User: The target is a MarR family transcriptional regulator from Enterobacteriaceae: MLDKLGLTYPQYLVMITLWNQDGRTVKELGGILFLESSTLTPLLKRLESAGLITRTRNPKDEREVLIHLTEKGDTLKIEASNITRCIVDTLGMDADAVADIKSSVDKIRDRLHRAQRPDN

The starting design is a 73-residue minibinder: SDSDDSILLTFISALKVMKEVQKRLKKMKKEGKGPELVEEEAKELKALKNKIRKEPGPDAKEFIEEMWEDADD

Co-folded model of the target and the binder:
Amino acid sequence: MLDKLGLTYPQYLVMITLWNQDGRTVKELGGILFLESSTLTPLLKRLESAGLITRTRNPKDEREVLIHLTEKGDTLKIEASNITRCIVDTLGMDADAVADIKSSVDKIRDRLHRAQRPDN
Amino acid sequence: SDSDDSILLTFISALKVMKEVQKRLKKMKKEGKGPELVEEEAKELKALKNKIRKEPGPDAKEFIEEMWEDADD
């Protein structure tokens, strides 16, 4: 299914995030996708090599790398909408089911966080 | 569509939080902190994981496992 795009699943997730909003920093992408830079950087290098994104230093802050879609990368989203639908259908869960799972696991995290409050 | 994208991204976020929660529960169990809380939350987490693993087809199962392993790709 992703073979039509020539992408692995992690690479596809990066593309979805950029199609939502272009010009994100590597740090922002890592936060959205819950990936460390050491995992994310090789994915971005492969996407750049495929001509789907560019990586440029932020002229306003040299420490940041900005990720932009190329024209090829932007156009690919038209083909990707059918693939995202297929992946979602394969999961067998609708929007409500996914939201319920997310809410439930967030509540577990919050309860554990409160239980781990340090003494002092 | 934007709706399908949101479903997928929310699902991935849920998987990542599940991984975080599982790691925290293992640490708390090893340290002996809050054994009743650990048992209750581990049961709930297992139920959530079973919902996901029982319903997805083979392609989705491979996708979920790749995200769980935090692959070096």

Reply: Every structure and binding outcome discussed here is a computational prediction, not a measurement.

User: The binder's Arg24 rests on target Leu112 and hydrogen-bonds to Gln116. Its Glu41 touches target Ile108 and Leu112 and forms a salt bridge with Arg111. Will the target be bound less tightly after R24L+E41Q?

Reply: No, about equally tightly, by prediction. Leu24 lies against target Leu112 and His113, while Gln41 keeps both nonpolar neighbours and hydrogen-bonds to target Arg111. These contacts may offset the polar ones given up. The starting sequence remains the working design.

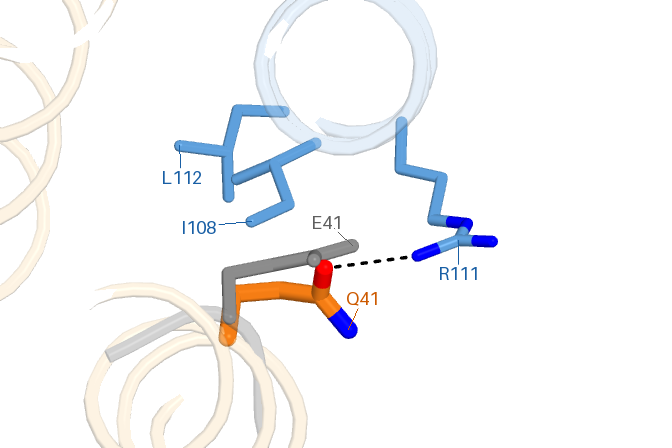
E41Q beside target Ile108, Arg111 and Leu112, with the old side chain gray, the new one orange and target residues blue. These views use one predicted model apiece and draw its polar contacts as dashes; only those that persist from model to model count as bonds in the text.

User: Binder Met28 contacts target Leu112 and Gln116, and binder Asp73 grazes target Thr39. Would M28L+D73N be a gain or a loss for binding?

Reply: Neither one is predicted, so the edits are left out. Leu28 only brushes target Leu112, and Asn73 is as marginal as the aspartate, suggesting that neither original side chain is essential.

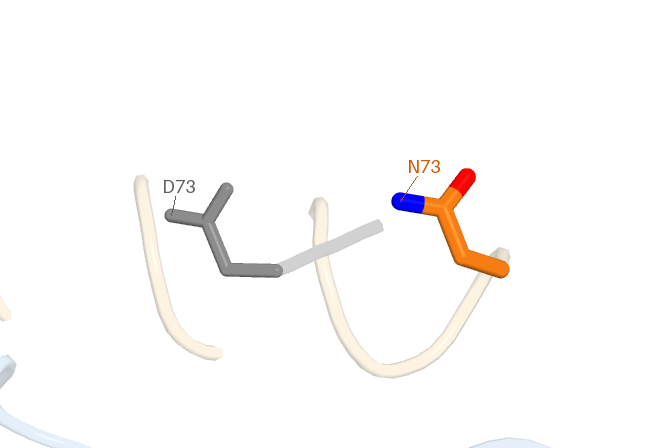
D73N, with the old binder laid onto the new pose and no target residue near enough to draw.

User: In the binder's first helix, Asp5 and Leu9 both touch target Ile16. Does D5F+L9F make this a weaker binder?

Reply: No, a much stronger one in the predictions. Phe5 spreads across target Ile16, Trp19, Lys77, Ala80, Ser81 and Thr84, and Phe9 reaches target Ile16, Thr17, Asn20 and Ile32. Binder Asp2 also gains a salt bridge to target Lys77. The rings probably bury surface that the smaller residues leave uncovered, though their contributions cannot be separated. This becomes the working design.

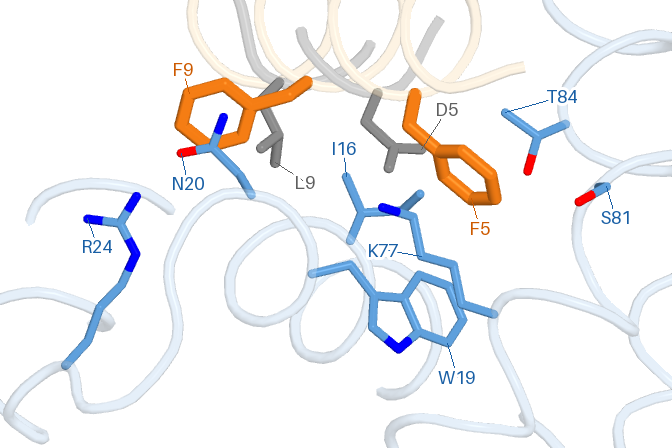
D5F+L9F among target Ile16, Trp19, Asn20, Lys77, Ser81 and Thr84.

User: Binder Asp4 forms a salt bridge with target Arg85. Binder Leu8 meets target Tyr12, Ile16, Thr84 and Ile87, and binder Glu66 touches target Tyr9. Gain, loss or no change from D4V+L8I+E66R?

Reply: A predicted loss. Val4 touches target Thr84, Arg85 and Val88 but cannot pair charges. Ile8 trades target Tyr12 and Ile87 for Val88, while Arg66 stays on target Tyr9. The missing salt bridge or isoleucine's different branching could be responsible.

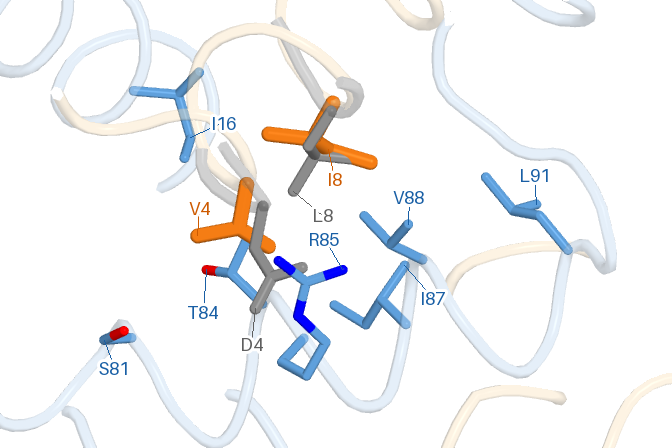
D4V+L8I near target Ile16, Thr84, Arg85, Ile87 and Val88.

User: The binder's Ser13 touches target Lys102, and its Lys19 touches target Phe34. Should I prioritize S13E+K19R when choosing which binders to make?

Reply: No particular reason; predicted binding is about the same, and the working design stands. Glu13 meets target Lys102 without forming a salt bridge. Arg19 keeps target Phe34 and hydrogen-bonds to the backbone of Leu33, perhaps earning little because water competes for such bonds.

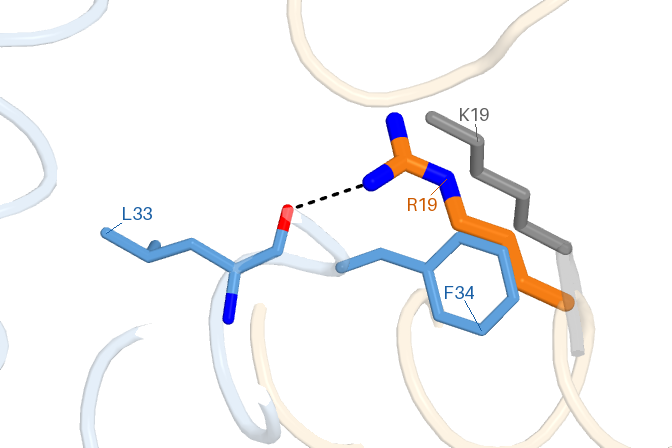
K19R beside target Leu33 and Phe34.

User: Binder Ile12 sits against target Leu13 and Ile16, and binder Glu41 still pairs with target Arg111. Will the target be bound less tightly after I12L+E41H?

Reply: Yes, less tightly, as modelled. Leu12 keeps target Leu13 but exchanges Ile16 for Tyr9. His41 touches target Ile108, Arg111 and Leu112 without the salt bridge. Since the earlier design with Gln41 tolerates losing that bridge, the altered shape at either position is a likelier cause.

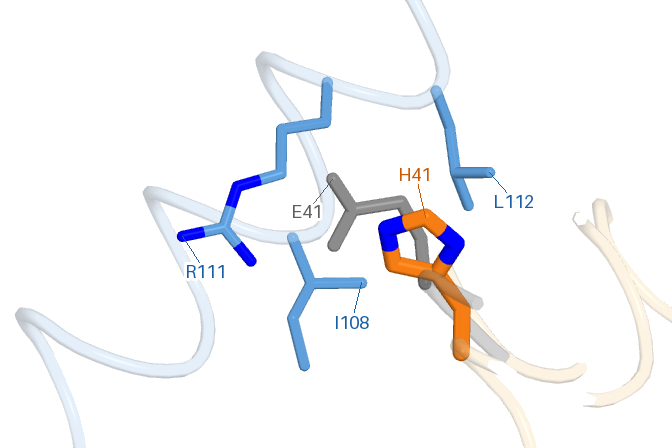
E41H beside target Ile108, Arg111 and Leu112.

User: Binder Phe11 rests on target Leu91, and binder Ile12 on target Leu13 and Ile16. Would F11R+I12M be a gain or a loss?

Reply: A computed loss. Arg11 lies against target Leu91 and Val98, and Met12 against target Leu13 and Leu33. Putting a charge among nonpolar side chains is probably costly, although the methionine may contribute too.

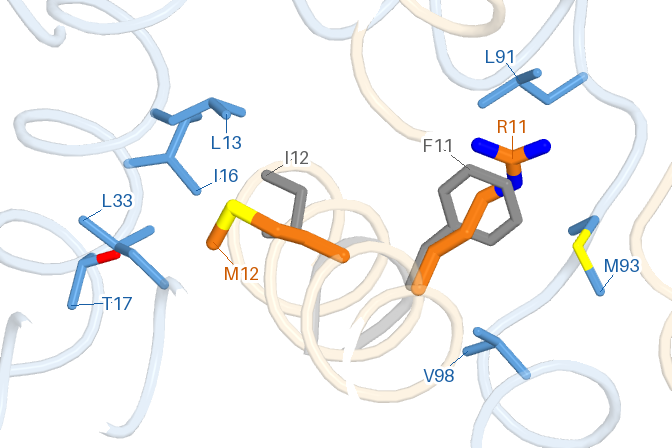
F11R+I12M near target Leu13, Ile16, Leu33, Leu91 and Val98.

User: Binder Arg53 has no stable target contact, and binder Met67 touches target Leu13. Does R53M+M67I weaken the binder?

Reply: No, expected binding is essentially unchanged, and neither edit is kept. Met53 finds no steady partner either, and Ile67 still touches target Leu13, so one nonpolar side chain seems to stand in for another.

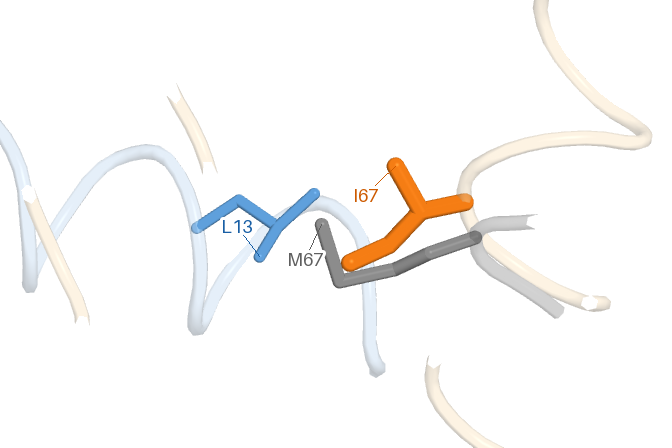
M67I beside target Leu13.

User: The binder's Gly34 and Ile52 make no consistent contact, while its Glu41 touches target Ile108 and Leu112 and pairs with Arg111. Gain, loss or no change from G34N+E41M+I52V?

Reply: A predicted gain, and all three edits enter the working design. Met41 lies along target Ile108, Arg111 and Leu112, Val52 meets target Met93 and Ile101, and Asn34 skims target Ala115. Flexible, nonpolar methionine may fit this patch better than histidine, which has the same neighbours, but the valine's new contacts could matter as much.

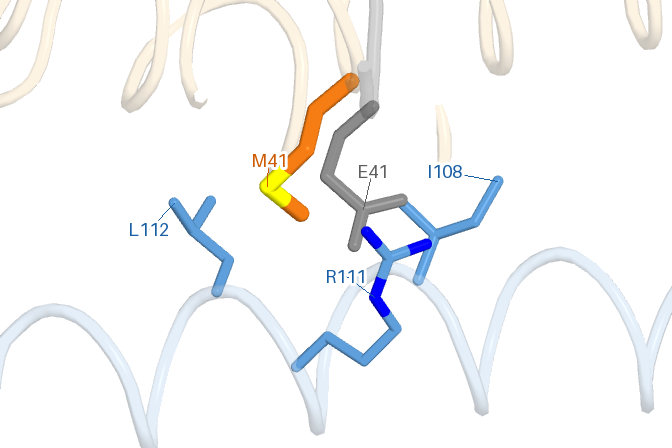
E41M beside target Ile108, Arg111 and Leu112.

User: Binder Val17 contacts target Val105 and Arg109. The binder's Glu55 has no steady partner, and its Glu62 grazes target Met1. Should I prioritize V17E+E55A+E62K?

Reply: No, deprioritize it; predicted binding falls sharply. Glu17 gains a salt bridge to target Arg109, but it also sits against nonpolar Val105 and near negatively charged Asp106. Repulsion and partial burial of the charge may outweigh the bridge. Ala55 touches target Leu91 and Lys62 makes no stable contact, and either could add to the loss.

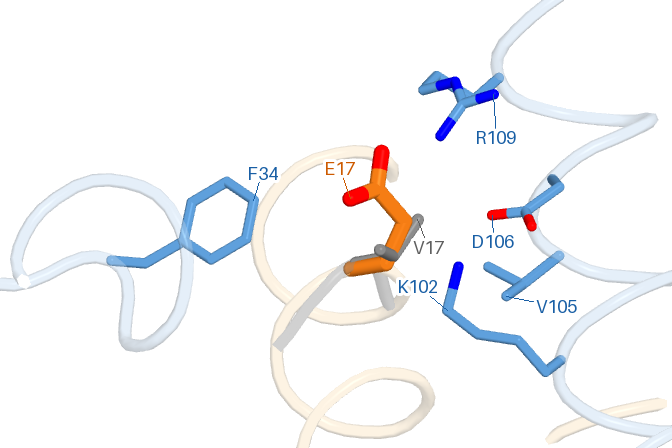
V17E among target Phe34, Lys102, Val105, Asp106 and Arg109.

User: Binder Phe5 covers the patch around target Trp19 and Ala80. Binder Leu37 brushes target Arg111 and Ala115, and binder Leu48 touches target Ser104 and Val105. Will the target be bound less tightly after F5L+L37F+L48I?

Reply: Yes, less tightly, by prediction. Leu5 retains target Ile16 and Trp19 but no longer reaches Lys77, Ala80, Ser81 or Thr84. Phe37 settles on target Arg111, Leu112 and Ala115, and Ile48 adds target Ile101, apparently without making up for the lost ring.

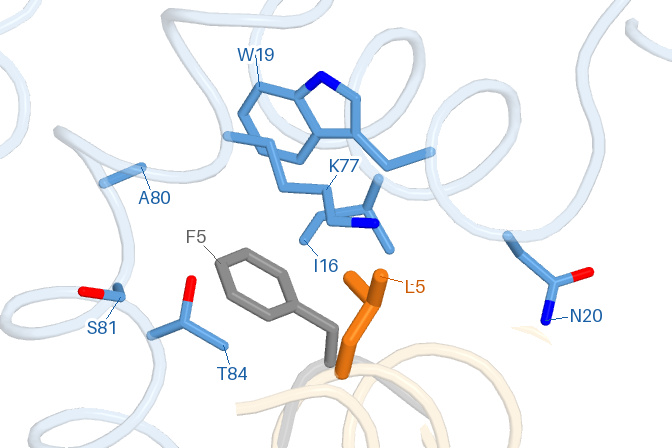
F5L among target Ile16, Trp19, Lys77, Ala80, Ser81 and Thr84.

User: The binder's loop residue Gly57 has no stable contact, and its Glu62 just reaches target Met1. Would G57S+E62K be a gain or a loss?

Reply: A loss, as modelled. Ser57 touches target Thr90, and Lys62 has no steady partner. The contacts offer no clear explanation, though the loop may need glycine's flexibility or the charge reversal may be unfavourable.

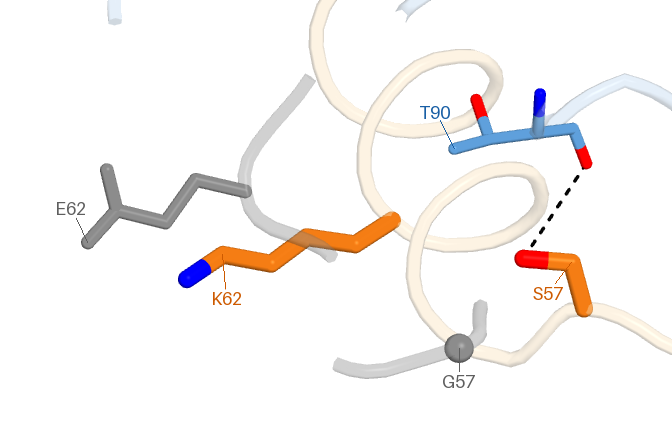
G57S+E62K with target Thr90, the old binder laid onto the new pose.

User: Binder Ile12 now touches only target Leu13, and binder Glu55 makes no lasting contact. Does I12T+E55A make this a weaker binder?

Reply: Yes, far weaker in the predictions. Thr12 still meets target Leu13, and Ala55 meets target Met93, but binder Phe5 loses target Ala80 and binder Phe9 loses target Ile16. A smaller, polar residue may unsettle the packing nearby. However, both designs with E55A fall steeply, so that edit cannot be cleared.

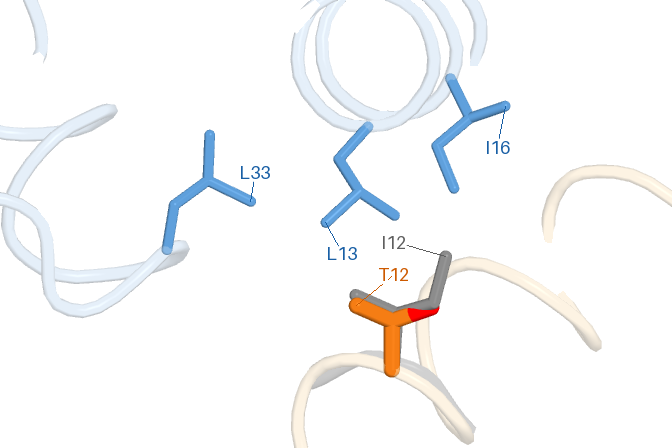
I12T near target Leu13, Ile16 and Leu33.

User: Binder Leu25 leans on target Leu112, and binder Phe63 nestles among target Leu2, Tyr9, Tyr12 and Ile87. Gain, loss or no change from L25H+F63Y?

Reply: A large predicted loss. His25 has no steady contact. Tyr63 makes a backbone hydrogen bond with target Tyr9 and touches Ile87 and Thr90, but leaves Leu2 and Tyr12. Both edits add polarity where nonpolar packing seems to be preferred.

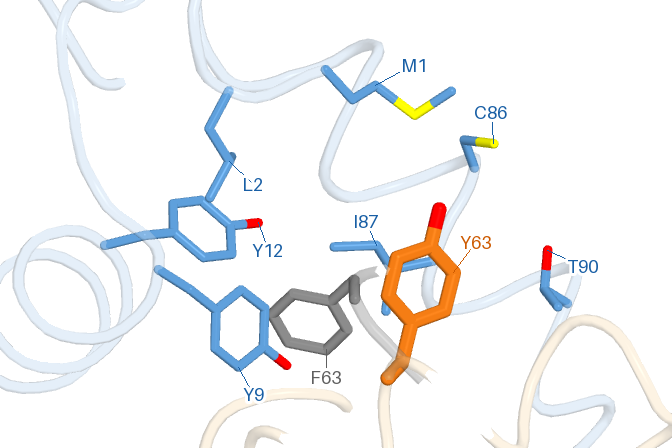
F63Y among target Leu2, Tyr9, Tyr12, Ile87 and Thr90.

User: Binder Ile7 contacts target Val88, Asp94, Ala95 and Val98. Binder Lys16 lies on target Leu33 and Phe34, hydrogen-bonding to the Leu33 backbone. Should I prioritize I7M+K16R?

Reply: No, deprioritize it; expected binding falls. Met7 keeps those neighbours and adds target Met93, which binder Phe11 loses. Arg16 keeps the hydrogen bond but leaves target Phe34. The longer side chains may displace useful packing more than they add to it.

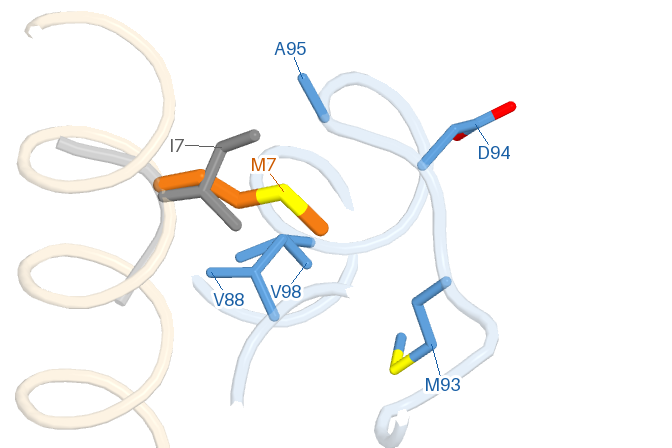
I7M among target Val88, Met93, Asp94, Ala95 and Val98.

User: The binder's Ser1 grazes target Arg85, its Glu44 forms a salt bridge with target Arg111, and its Lys54 touches target Leu91. Will the target be bound less tightly after S1I+E44I+K54Q?

Reply: Yes, much less tightly, by prediction. Ile44 touches target Ile108 in place of the salt bridge, and neither Ile1 nor Gln54 holds a contact. Losing the charge pair and the lysine's packing plausibly explains the drop, in unknown proportions.

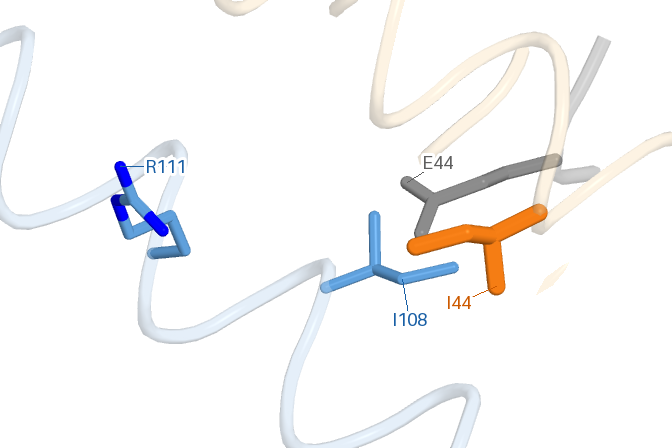
E44I beside target Ile108 and Arg111.

User: Binder Ile12 rests on target Leu13, binder Val17 on target Val105 and Arg109, and binder Lys54 on target Leu91. Would I12K+V17I+K54A be a gain or a loss?

Reply: A large computed loss. Lys12 sits among target Leu13, Leu33 and Phe34, a nonpolar setting that probably suits its charge poorly, and binder Phe5 and Leu8 shed contacts. Ile17 adds target Lys102, while Ala54 gives up target Leu91, another possible cost.

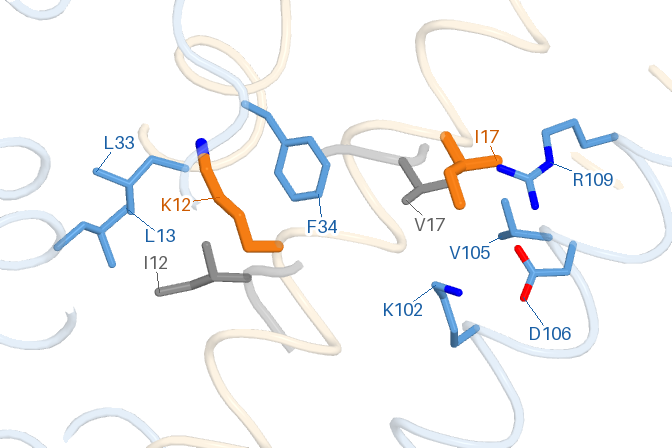
I12K+V17I near target Leu13, Leu33, Phe34, Lys102, Val105 and Arg109.

User: Binder Asp4 pairs with target Arg85, and binder Lys16 hydrogen-bonds to the backbone of target Leu33. Does D4N+K16R weaken the binder?

Reply: Yes, it is predicted to be weaker. Asn4 touches target Arg85 without a salt bridge. Arg16 touches target Leu33 and Phe34, this time without the hydrogen bond. Together with the Val4 design, this suggests that aspartate's charge is useful, though neither design isolates it.

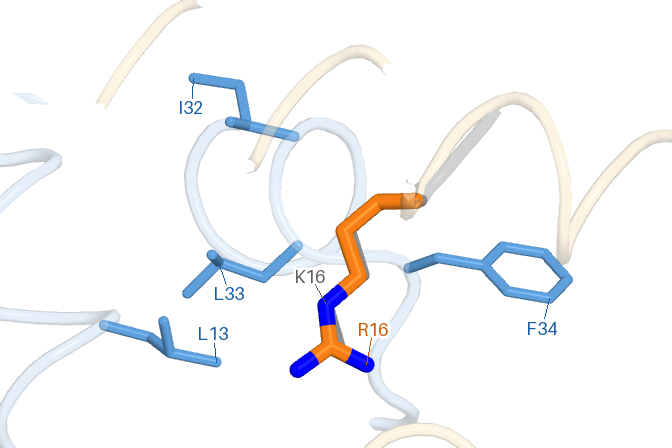
K16R near target Leu13, Ile32, Leu33 and Phe34.

User: Binder Ile7 meets target Val88, Asp94, Ala95 and Val98. Binder Phe9 meets target Ile16, Thr17, Asn20 and Ile32, and binder Lys19 meets target Phe34. Gain, loss or no change from I7L+F9Y+K19R?

Reply: A modelled loss. Leu7 and Arg19 keep the same partners, while the binder's new Tyr9 loses target Ile32. Because K19R is tolerated alongside S13E, the added hydroxyl or the changed branching at position 7 is the likelier cause.

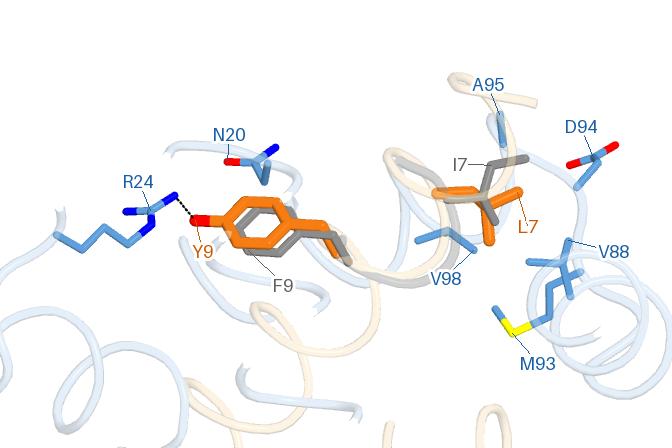
I7L+F9Y near target Asn20, Arg24, Val88, Asp94, Ala95 and Val98.

User: Which design comes out best overall?

Reply: The working design carrying D5F+L9F+G34N+E41M+I52V is predicted to bind far better than the start, with a confidently modelled interface. Its sequence is: SDSDFSILFTFISALKVMKEVQKRLKKMKKEGKNPELVEEMAKELKALKNKVRKEPGPDAKEFIEEMWEDADD

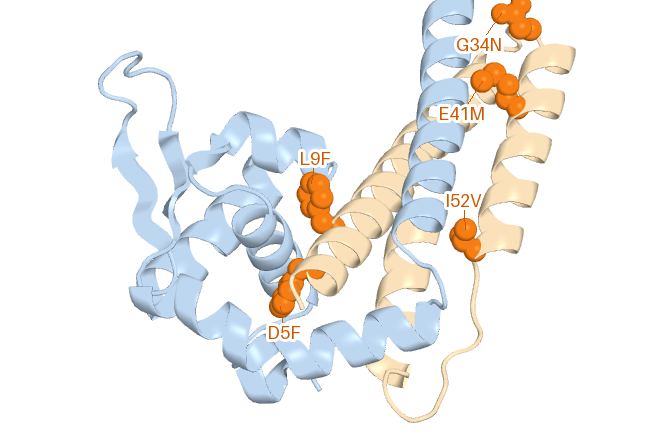
The final complex, with the target pale blue, the binder pale orange and side chains that differ from the start as orange spheres.

User: What does this target want from a binder?

Reply: The predictions favor a broad nonpolar face on the binder's first helix. Phenylalanines at positions 5 and 9 cover the region around target Ile16, supported by binder Ile7, Leu8, Phe11, Ile12 and Val17. They also favor nonpolar contacts elsewhere: binder Leu25 and Met41 by target Leu112, binder Val52 by target Met93 and Ile101, and binder Phe63 by target Tyr12 and Ile87.

Around that face, they favor acidic residues at binder positions 4 and 44, opposite target Arg85 and Arg111, and lysines at binder positions 16 and 54, against target Leu33 and Leu91.

They argue against charges at binder positions 11, 12 and 17, a smaller side chain at 5, and added polarity at 9, 25 or 63. Even conservative replacements for binder Ile7, Leu8 or Ile12 appear only in designs with weaker predicted binding. Since every design combines edits, each single-position preference remains an inference.